The target was a VRR-NUC domain-containing protein from Hyphomicrobiales: MPKPTQQTVRIKGVRTIIRTSASGKVTTKAALPKEWELQAAQVRSLRSMPEYGKQFLLAGDQNAAKRGPRAQQEAISAGMTPGEPDVRIYLANGQIRMIENKVGKGRLSPQQKERHAALAKIGHHVEVVSAITPNDAARQAVDLVLAWIAANWTKAA

The starting design was a 63-residue minibinder: MTPEERVRAARPEFRRLFAARDWAALKRLAETFSPEEKAEAKRMRRGTGHMLILFESVDEERR

This is the structural model for those sequences.
């Protein structure tokens, strides 16, 4: 019996999984992005907003980046904290907001759950963005930042 | 229309109004949502964060 096959190709810029069953049936679906790709798309879109540099700034975190043992020890010594949210958004009036990304139905790790709970206890809510494409993750982040800017506007009135 | 249907239908309109930076229209739209519809947006989680932020801001203003 022929074995089923699978390959990943780009169709109109979207990574797409093509599966061919043993009977010859062909199915397709979009390959899930990696979490860093969601974050990278968010950063690109947020930095391109006319509000960037005026009403908000951002800092990205690469807590999950691979490091050698020495580099890892240095990062921890300098304050790198497991579970830290992916993106911090600095807003007017000293407000800070945070975004954590998950691909699809991905769940928070135990370290992320612990960190998010600790942040919430001192008044900092982490917004979790779940997306299956980088473009959707970026759109959600842009919408969140615009909503946070709007929330500051309604308080000033 | 059920609260779930209303929330789903409203997501693209909120997105459009945010993109246009039409703050007055966003406030007016948010004010039309019932407590039940706001609770549904919270339960849904995906794609409603921008709506929830605005709902809370408008509710705080009214207190």
């Amino acid at each position: 019996m022929p074995k089923p096959t699978q390959q990943t190709v780009r169709i109109k810029g979207v990574r797409t999984i093509i599966r061919t069953s043993a009977s010859g049936k062909v199915t397709t679906k979009a390959a899930l992005p990696k979490e860093w790709e969601l974050q990278a798309a968010q950063v690109r879109s947020l930095r391109s907003m006319p509000e960037y540099g005026k009403q908000f700034l951002l800092a990205g975190d690469q807590n999950a980046a691979k490091r050698g043992p020495r580099a890892q020890q240095e990062a921890i010594s300098a304050g790198m904290t497991p579970g830290e949210p992916d993106v911090r958004i600095y807003l007017a009036n000293g407000q800070i907001r945070m975004i954590e990304n998950k691909v699809g139905k991905g769940r928070l790790s135990p370290q992320q759950k612990e960190r998010h709970a600790a942040l919430a206890k001192i008044g900092h809510h982490v917004e979790v963005v779940s997306a299956i494409t980088p473009n959707d993750a970026a759109r959600q982040a842009v919408d969140l930042v615009l909503a946070w800017i709007a929330a500051n506007w309604t308080k000033a009135a | 229309m059920t609260p779930e249907e209303r929330v789903r239908a409203a997501r693209p309109e909120f997105r459009r109004l945010f993109a246009a930076r039409d703050w007055a229209a966003l406030k007016r739209l948010a004010e039309t949502f019932s407590p039940e519809e706001k609770a549904e947006a919270k339960r849904m989680r995906r794609g409603t964060g921008h709506m929830l932020i605005l709902f809370e801001s408008v509710d705080e203003e009214r207190r």

The site lay mainly along a target helix running from R139 to T154, with a nearby loop supplying E51. From the binder's first helix, R15 formed a salt bridge with target D143, and F18 rested against target L146 and A147. The binder's loop residue R21 paired with target E51, and W23, in its second helix, covered target A150 and W153. Its fourth helix set H50, I53 and S57 along the target helix. All structures and binding effects described here were predicted by computation, and nothing was measured.

The first variant combined F18->Y, H50->Y and I53->L, and it ranked far worse than the start. The original side chains had met target D143 and the stretch from L146 to W148. The variant could not be placed reliably on the target, so its new contacts were unknown, and no single change could be blamed.

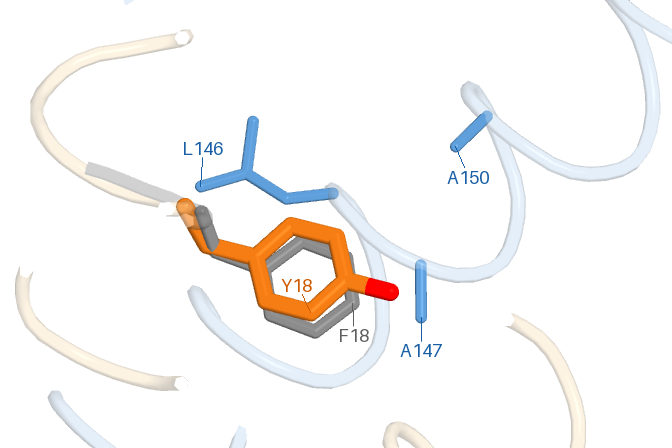
Binder change F18->Y, with the old side chain in gray, the new one in orange, and target L146, A147 and A150 in blue. These views use one predicted model apiece and draw its polar contacts as dashes; the description keeps to bonds found in a majority of the models.

Pairing R21->K with W23->R gave a variant that scored far below the start. Lysine kept the charge that had faced target E51, though with a shorter reach, while arginine put a charge where an aromatic ring had covered target A150 and W153. Either could have mattered, and no dependable arrangement of the complex emerged.

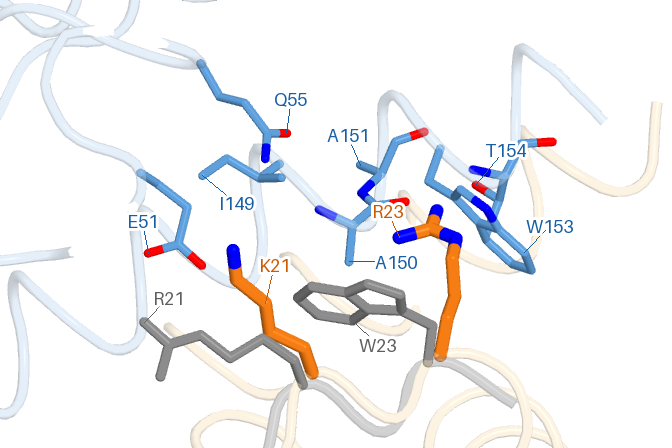
W23->R and R21->K, laid onto the earlier design's pose, near target E51, A150 and W153.

On its own, F18->W was predicted to be severely damaging relative to the start. Phenylalanine had fitted against target L146 and A147, whereas with tryptophan the binder's position became uncertain. Both side chains are aromatic, so the likely difficulty was the bulk of the double ring so close to the target helix.

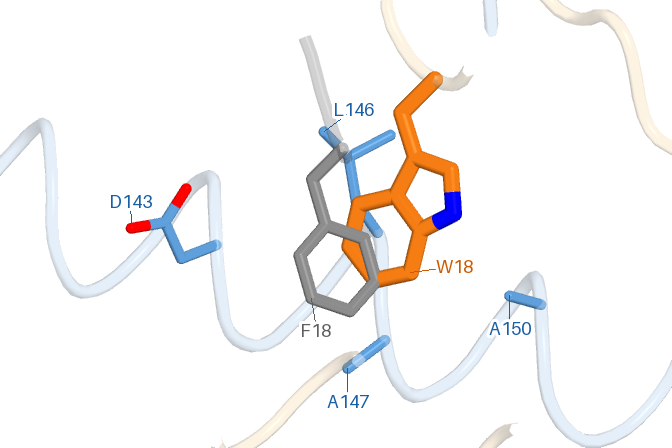
F18->W beside target D143, L146, A147 and A150.

A variant carrying A19->M and E61->K ranked far better than the start and became the best design so far. Methionine, in the first helix, brushed target V142, D143 and L146, where alanine had only grazed L146. In the fourth helix, lysine replaced a faint contact with target T154 by a hydrogen bond to the backbone of target A157. Binder F18, W23 and K27 also gained packing. This comparison could not divide the credit between the two changes.

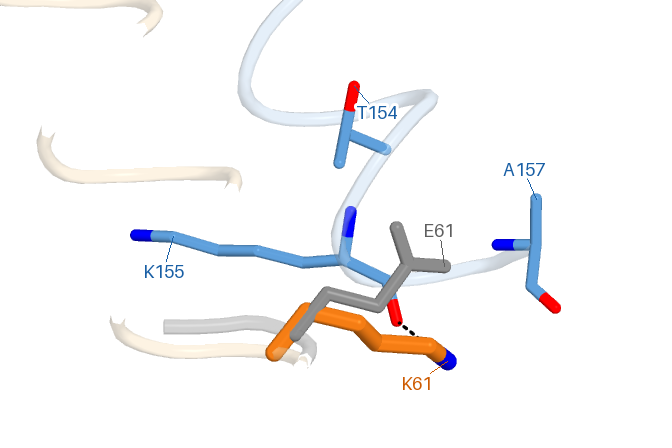
E61->K near target T154, K155 and A157.

Adding P3->L, R21->K and G49->A left the design scoring far below the best so far. Binder P3 had made no lasting contact, G49 had only skimmed target E127 and L144, and R21 had held the salt bridge to target E51. That made R21->K a natural suspect, but the variant had no trustworthy placement, and crowding at binder position 49 was also possible.

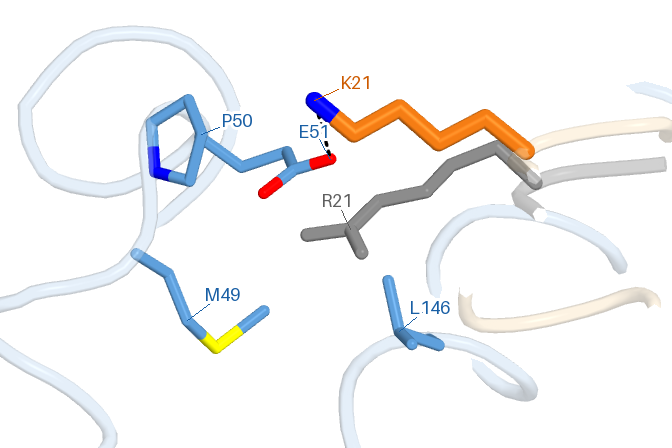
R21->K with target M49, P50, E51 and L146.

Together, F18->V, R21->D and H50->N were predicted to be very damaging to the best design so far. Valine shortened the side chain lying on target D143, L146 and A147, asparagine altered another contact with D143, and aspartate reversed the charge facing target E51. Repulsion between those last two acids was plausible, although the complex was too uncertain to show it.

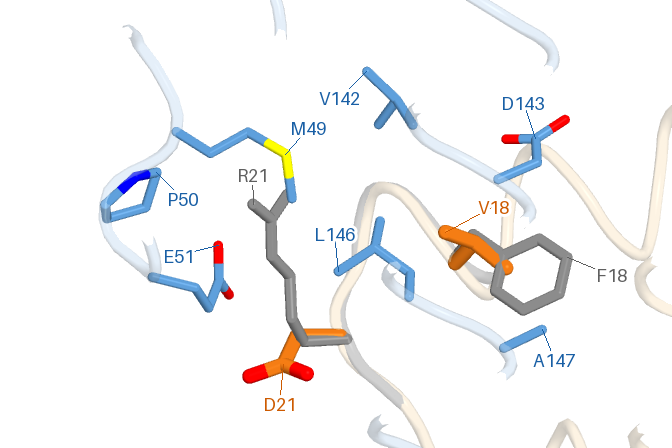
F18->V and R21->D, laid onto the earlier design's pose, near target E51, D143, L146 and A147.

The single change F18->L scored above the best design so far and was carried forward with M19 and K61. Leucine touched target D143, L146 and A147, just as phenylalanine had. Binder R15 gained packing against target D143, while binder R46 lost its contacts with target K102, G106 and S130. A medium-sized aliphatic side chain seemed to fit this part of the helix more comfortably than a ring.

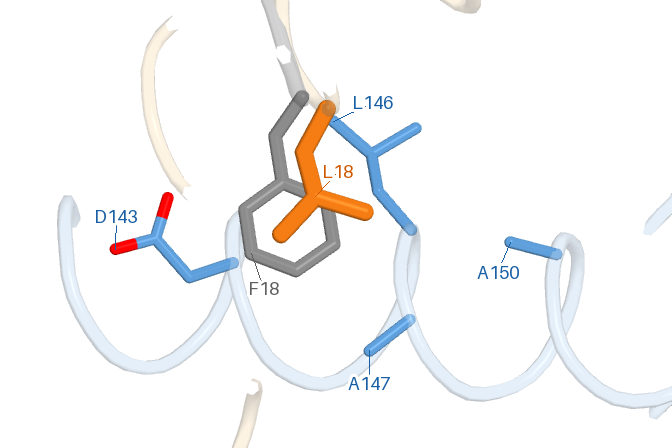
F18->L beside target D143, L146, A147 and A150.

With R21->N, the design ranked far worse than the best so far. Arginine had both paired with target E51 and lain against target L146. The short, neutral asparagine did neither, and the binder adopted a different pose in which this residue only grazed target Q55 and W153. This suggested that R21 helped set the binder's orientation.

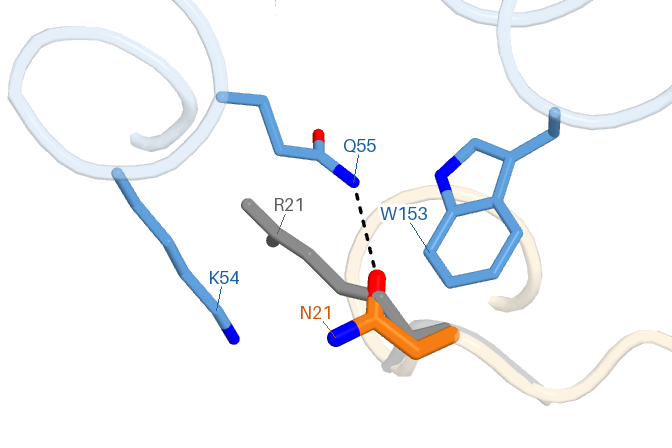
R21->N, with the old binder laid onto the new pose, near target K54, Q55 and W153.

The reversal M19->A was predicted to be tolerated, ranking about level with the best design so far, which kept M19. Methionine had lightly touched target V142 and L146, and alanine still brushed L146. Methionine therefore appeared to contribute little here. That hinted at K61 as the source of the earlier gain, although binder position 18 had changed in between.

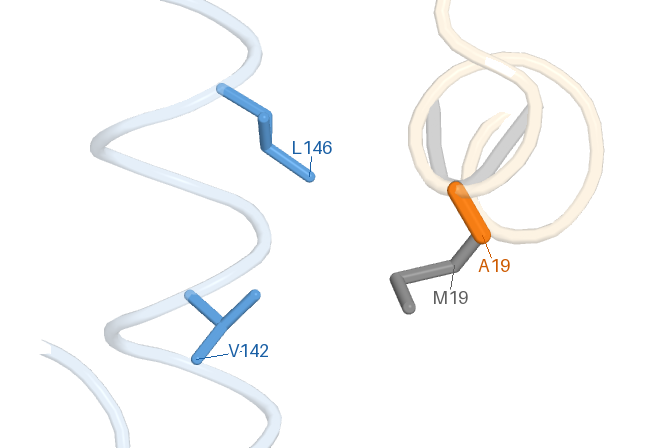
M19->A next to target V142 and L146.

The W23->I variant scored below the best design so far. Isoleucine still met target A150 and W153 but no longer reached target I149, and several contacts from the binder's fourth helix were lost too, including the K61 hydrogen bond. Hydrophobic character alone was apparently not enough, and the broad face of tryptophan probably covered this patch better.

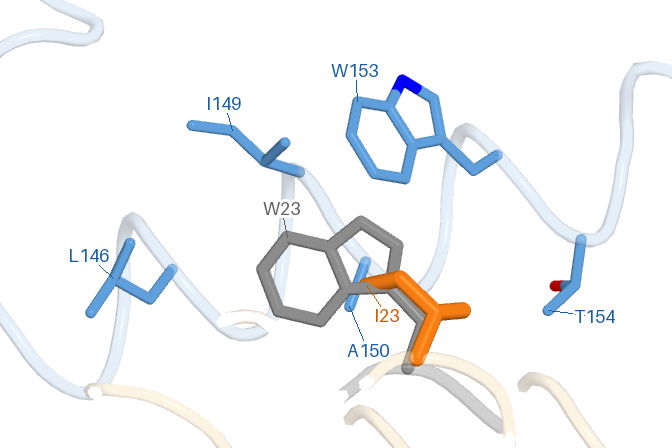
W23->I among target L146, I149, A150, W153 and T154.

In the fourth helix, S57->Y ranked worse than the best design so far. Serine had sat against target A151 and T154 and hydrogen-bonded to the A151 backbone. Tyrosine stayed on A151 and bonded to T154 instead, but binder W23, K27 and L54 each lost some packing. The large ring may have held the neighboring surfaces apart.

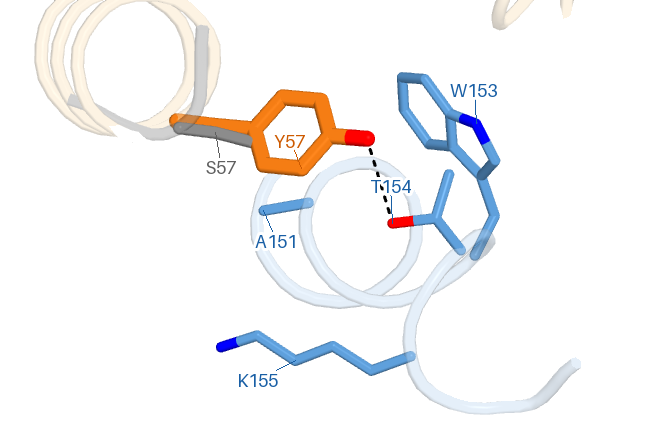
S57->Y near target A151, W153, T154 and K155.

The combination of L26->V, S57->A and K61->E was predicted to be advantageous, and all three changes entered the best design so far. In the second helix, valine gave up leucine's faint contact with target A150. Alanine stayed against target A151 without serine's hydrogen bond, and the restored glutamate lacked lysine's bond to target A157. Binder L54 moved from target A150 to A147. These contacts, mostly losses, did not explain the gain, but neither hydrogen bond was essential in this combination.

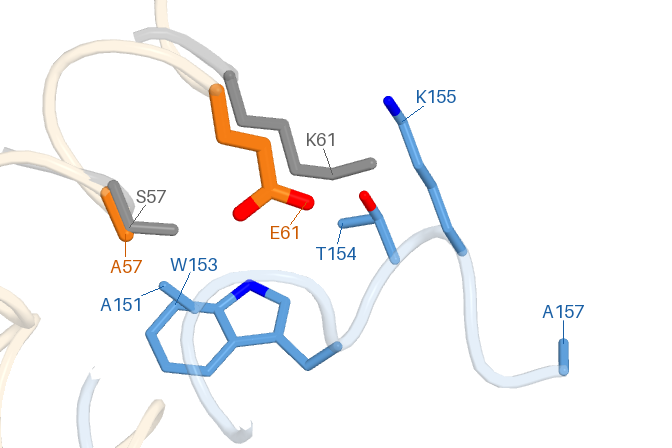
S57->A and K61->E with target A151, W153, T154, K155 and A157.

A variant with W23->R, L54->F and E61->M scored far below the best design so far. Arginine still lay on target A150 and W153, phenylalanine traded target A147 for A150, A151 and W153, and methionine also reached W153. Added contacts thus did not guarantee a better rank. Placing a charge on a nonpolar patch may have been costly, but W23->R was not tested alone.

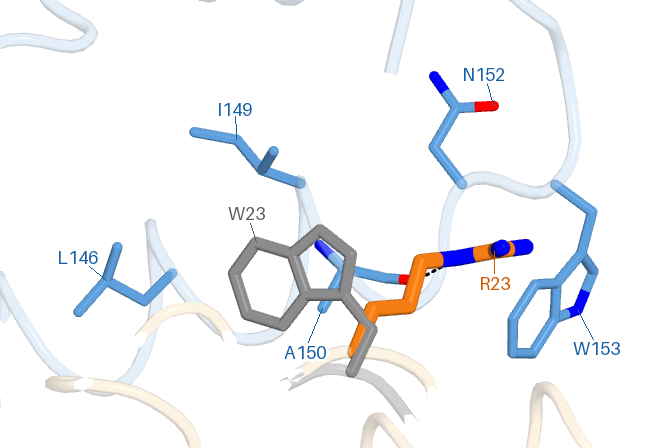
W23->R among target L146, I149, A150, N152 and W153.

Made by itself, I53->L was predicted to be damaging to the best design so far. Isoleucine had nestled against target L144, A147 and W148, and leucine kept A147 and W148 but lost L144. Because the two side chains are isomers, the result pointed to shape, with isoleucine's branch near the backbone probably suiting this surface better.

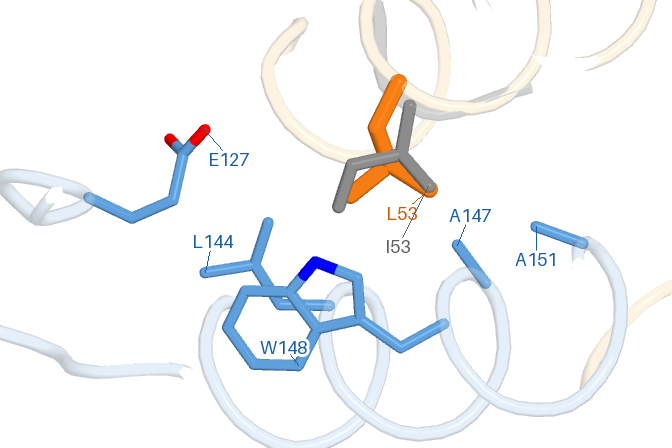
I53->L beside target E127, L144, A147, W148 and A151.

When K27->L and H50->N were made together, the variant ranked about the same as the best design so far, and neither was kept. Leucine, in the second helix, settled against target W153 and T154, where lysine had only skimmed T154. Asparagine met target D143 as histidine had. Histidine thus seemed replaceable, unless the extra packing offset a cost of losing it.

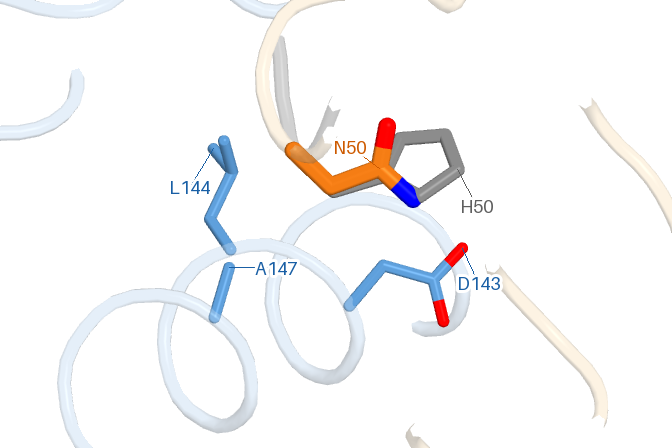
H50->N next to target D143, L144 and A147.

The loop change R46->Y scored roughly level with the best design so far and was not carried forward. Arginine had made only glancing contact with target K105, whereas tyrosine formed a hydrogen bond to target D136. Such a bond at the rim of an interface competes with water, which may be why it brought no clear benefit.

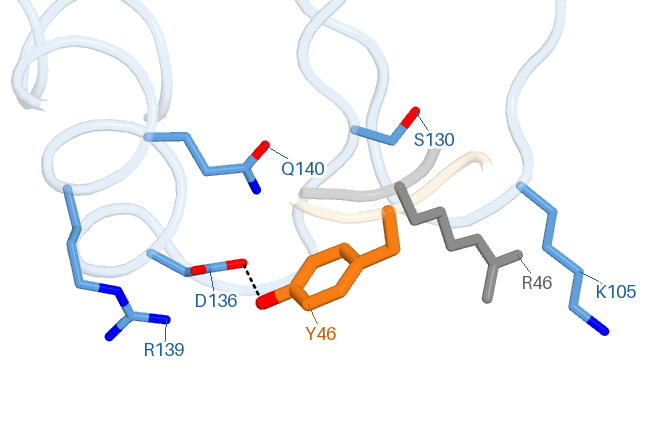
R46->Y near target K105, S130, D136, R139 and Q140.

The R21->F variant ranked far worse than the best design so far. The contacts with target E51 and L146 disappeared, and the binder sat differently, with phenylalanine against target Q55 and W153. Neither a small polar residue nor a large nonpolar one had substituted for arginine, which suggested a need for its combination of reach and positive charge.

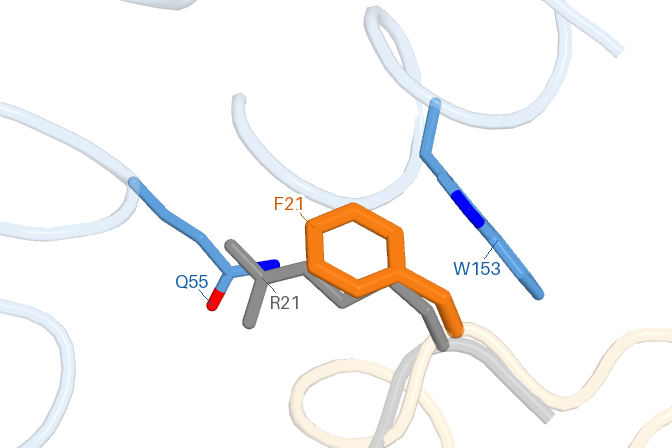
R21->F, with the old binder laid onto the new pose, near target Q55 and W153.

Combining K27->R, H50->S and L54->K was predicted to be strongly damaging to the best design so far. Arginine touched the target only lightly, serine lost histidine's contact with target D143, and lysine left target A147 for a salt bridge with target E127. The binder shifted, and its I53 and A57 came away from target W148 and A151, respectively. The new charge pair may have drawn the fourth helix out of place, though the changes were not separated.

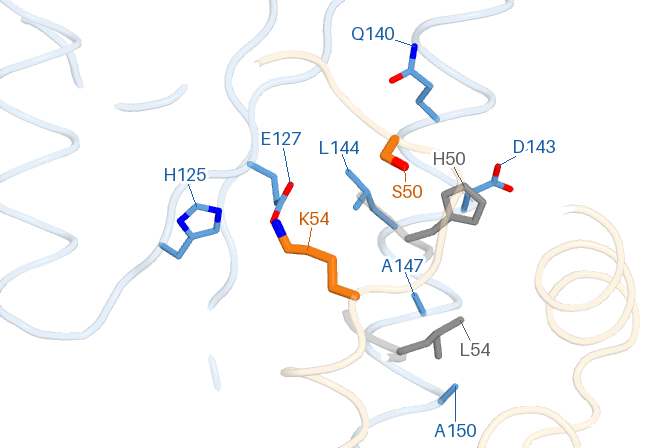
L54->K and H50->S with target E127, D143, L144 and A147.

The best design overall carried F18->L, A19->M, L26->V and S57->A, ranked far better than the start, and had a confidently predicted interface: MTPEERVRAARPEFRRLLMARDWAAVKRLAETFSPEEKAEAKRMRRGTGHMLILFEAVDEERR

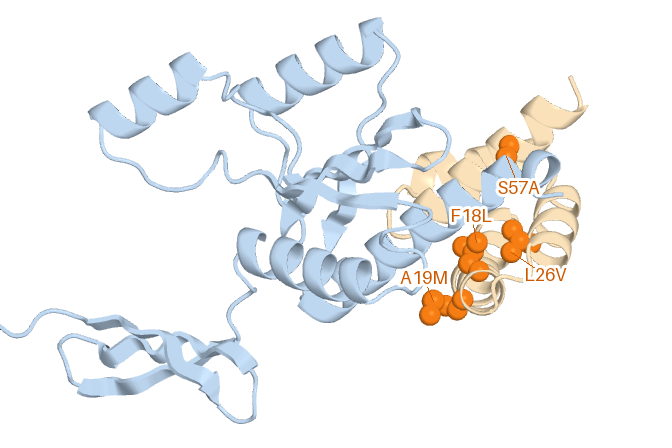
The whole final complex, with the target in pale blue, the binder in pale orange, and the side chains that differ from the start as orange spheres.

Against this target, the predictions favored a close nonpolar fit along the helix from L144 to W153, flanked by salt bridges from binder R21 to target E51 and from binder R15 to target D143, although R15 was never varied. Single changes gave the clearest guidance for the binder: medium-sized leucine at 18, arginine at 21, broad tryptophan at 23 and beta-branched isoleucine at 53. A small residue at 57 and leucine at 54 also appeared favorable, with the evidence coming partly or wholly from combined changes. Binder positions 19 and 46 were more forgiving, as were 27, 50 and 61 in certain combinations. The predictions argued against bulky rings at 18 or 57, against every replacement tried for R21 and, less certainly, against positive charges at 23 or 54.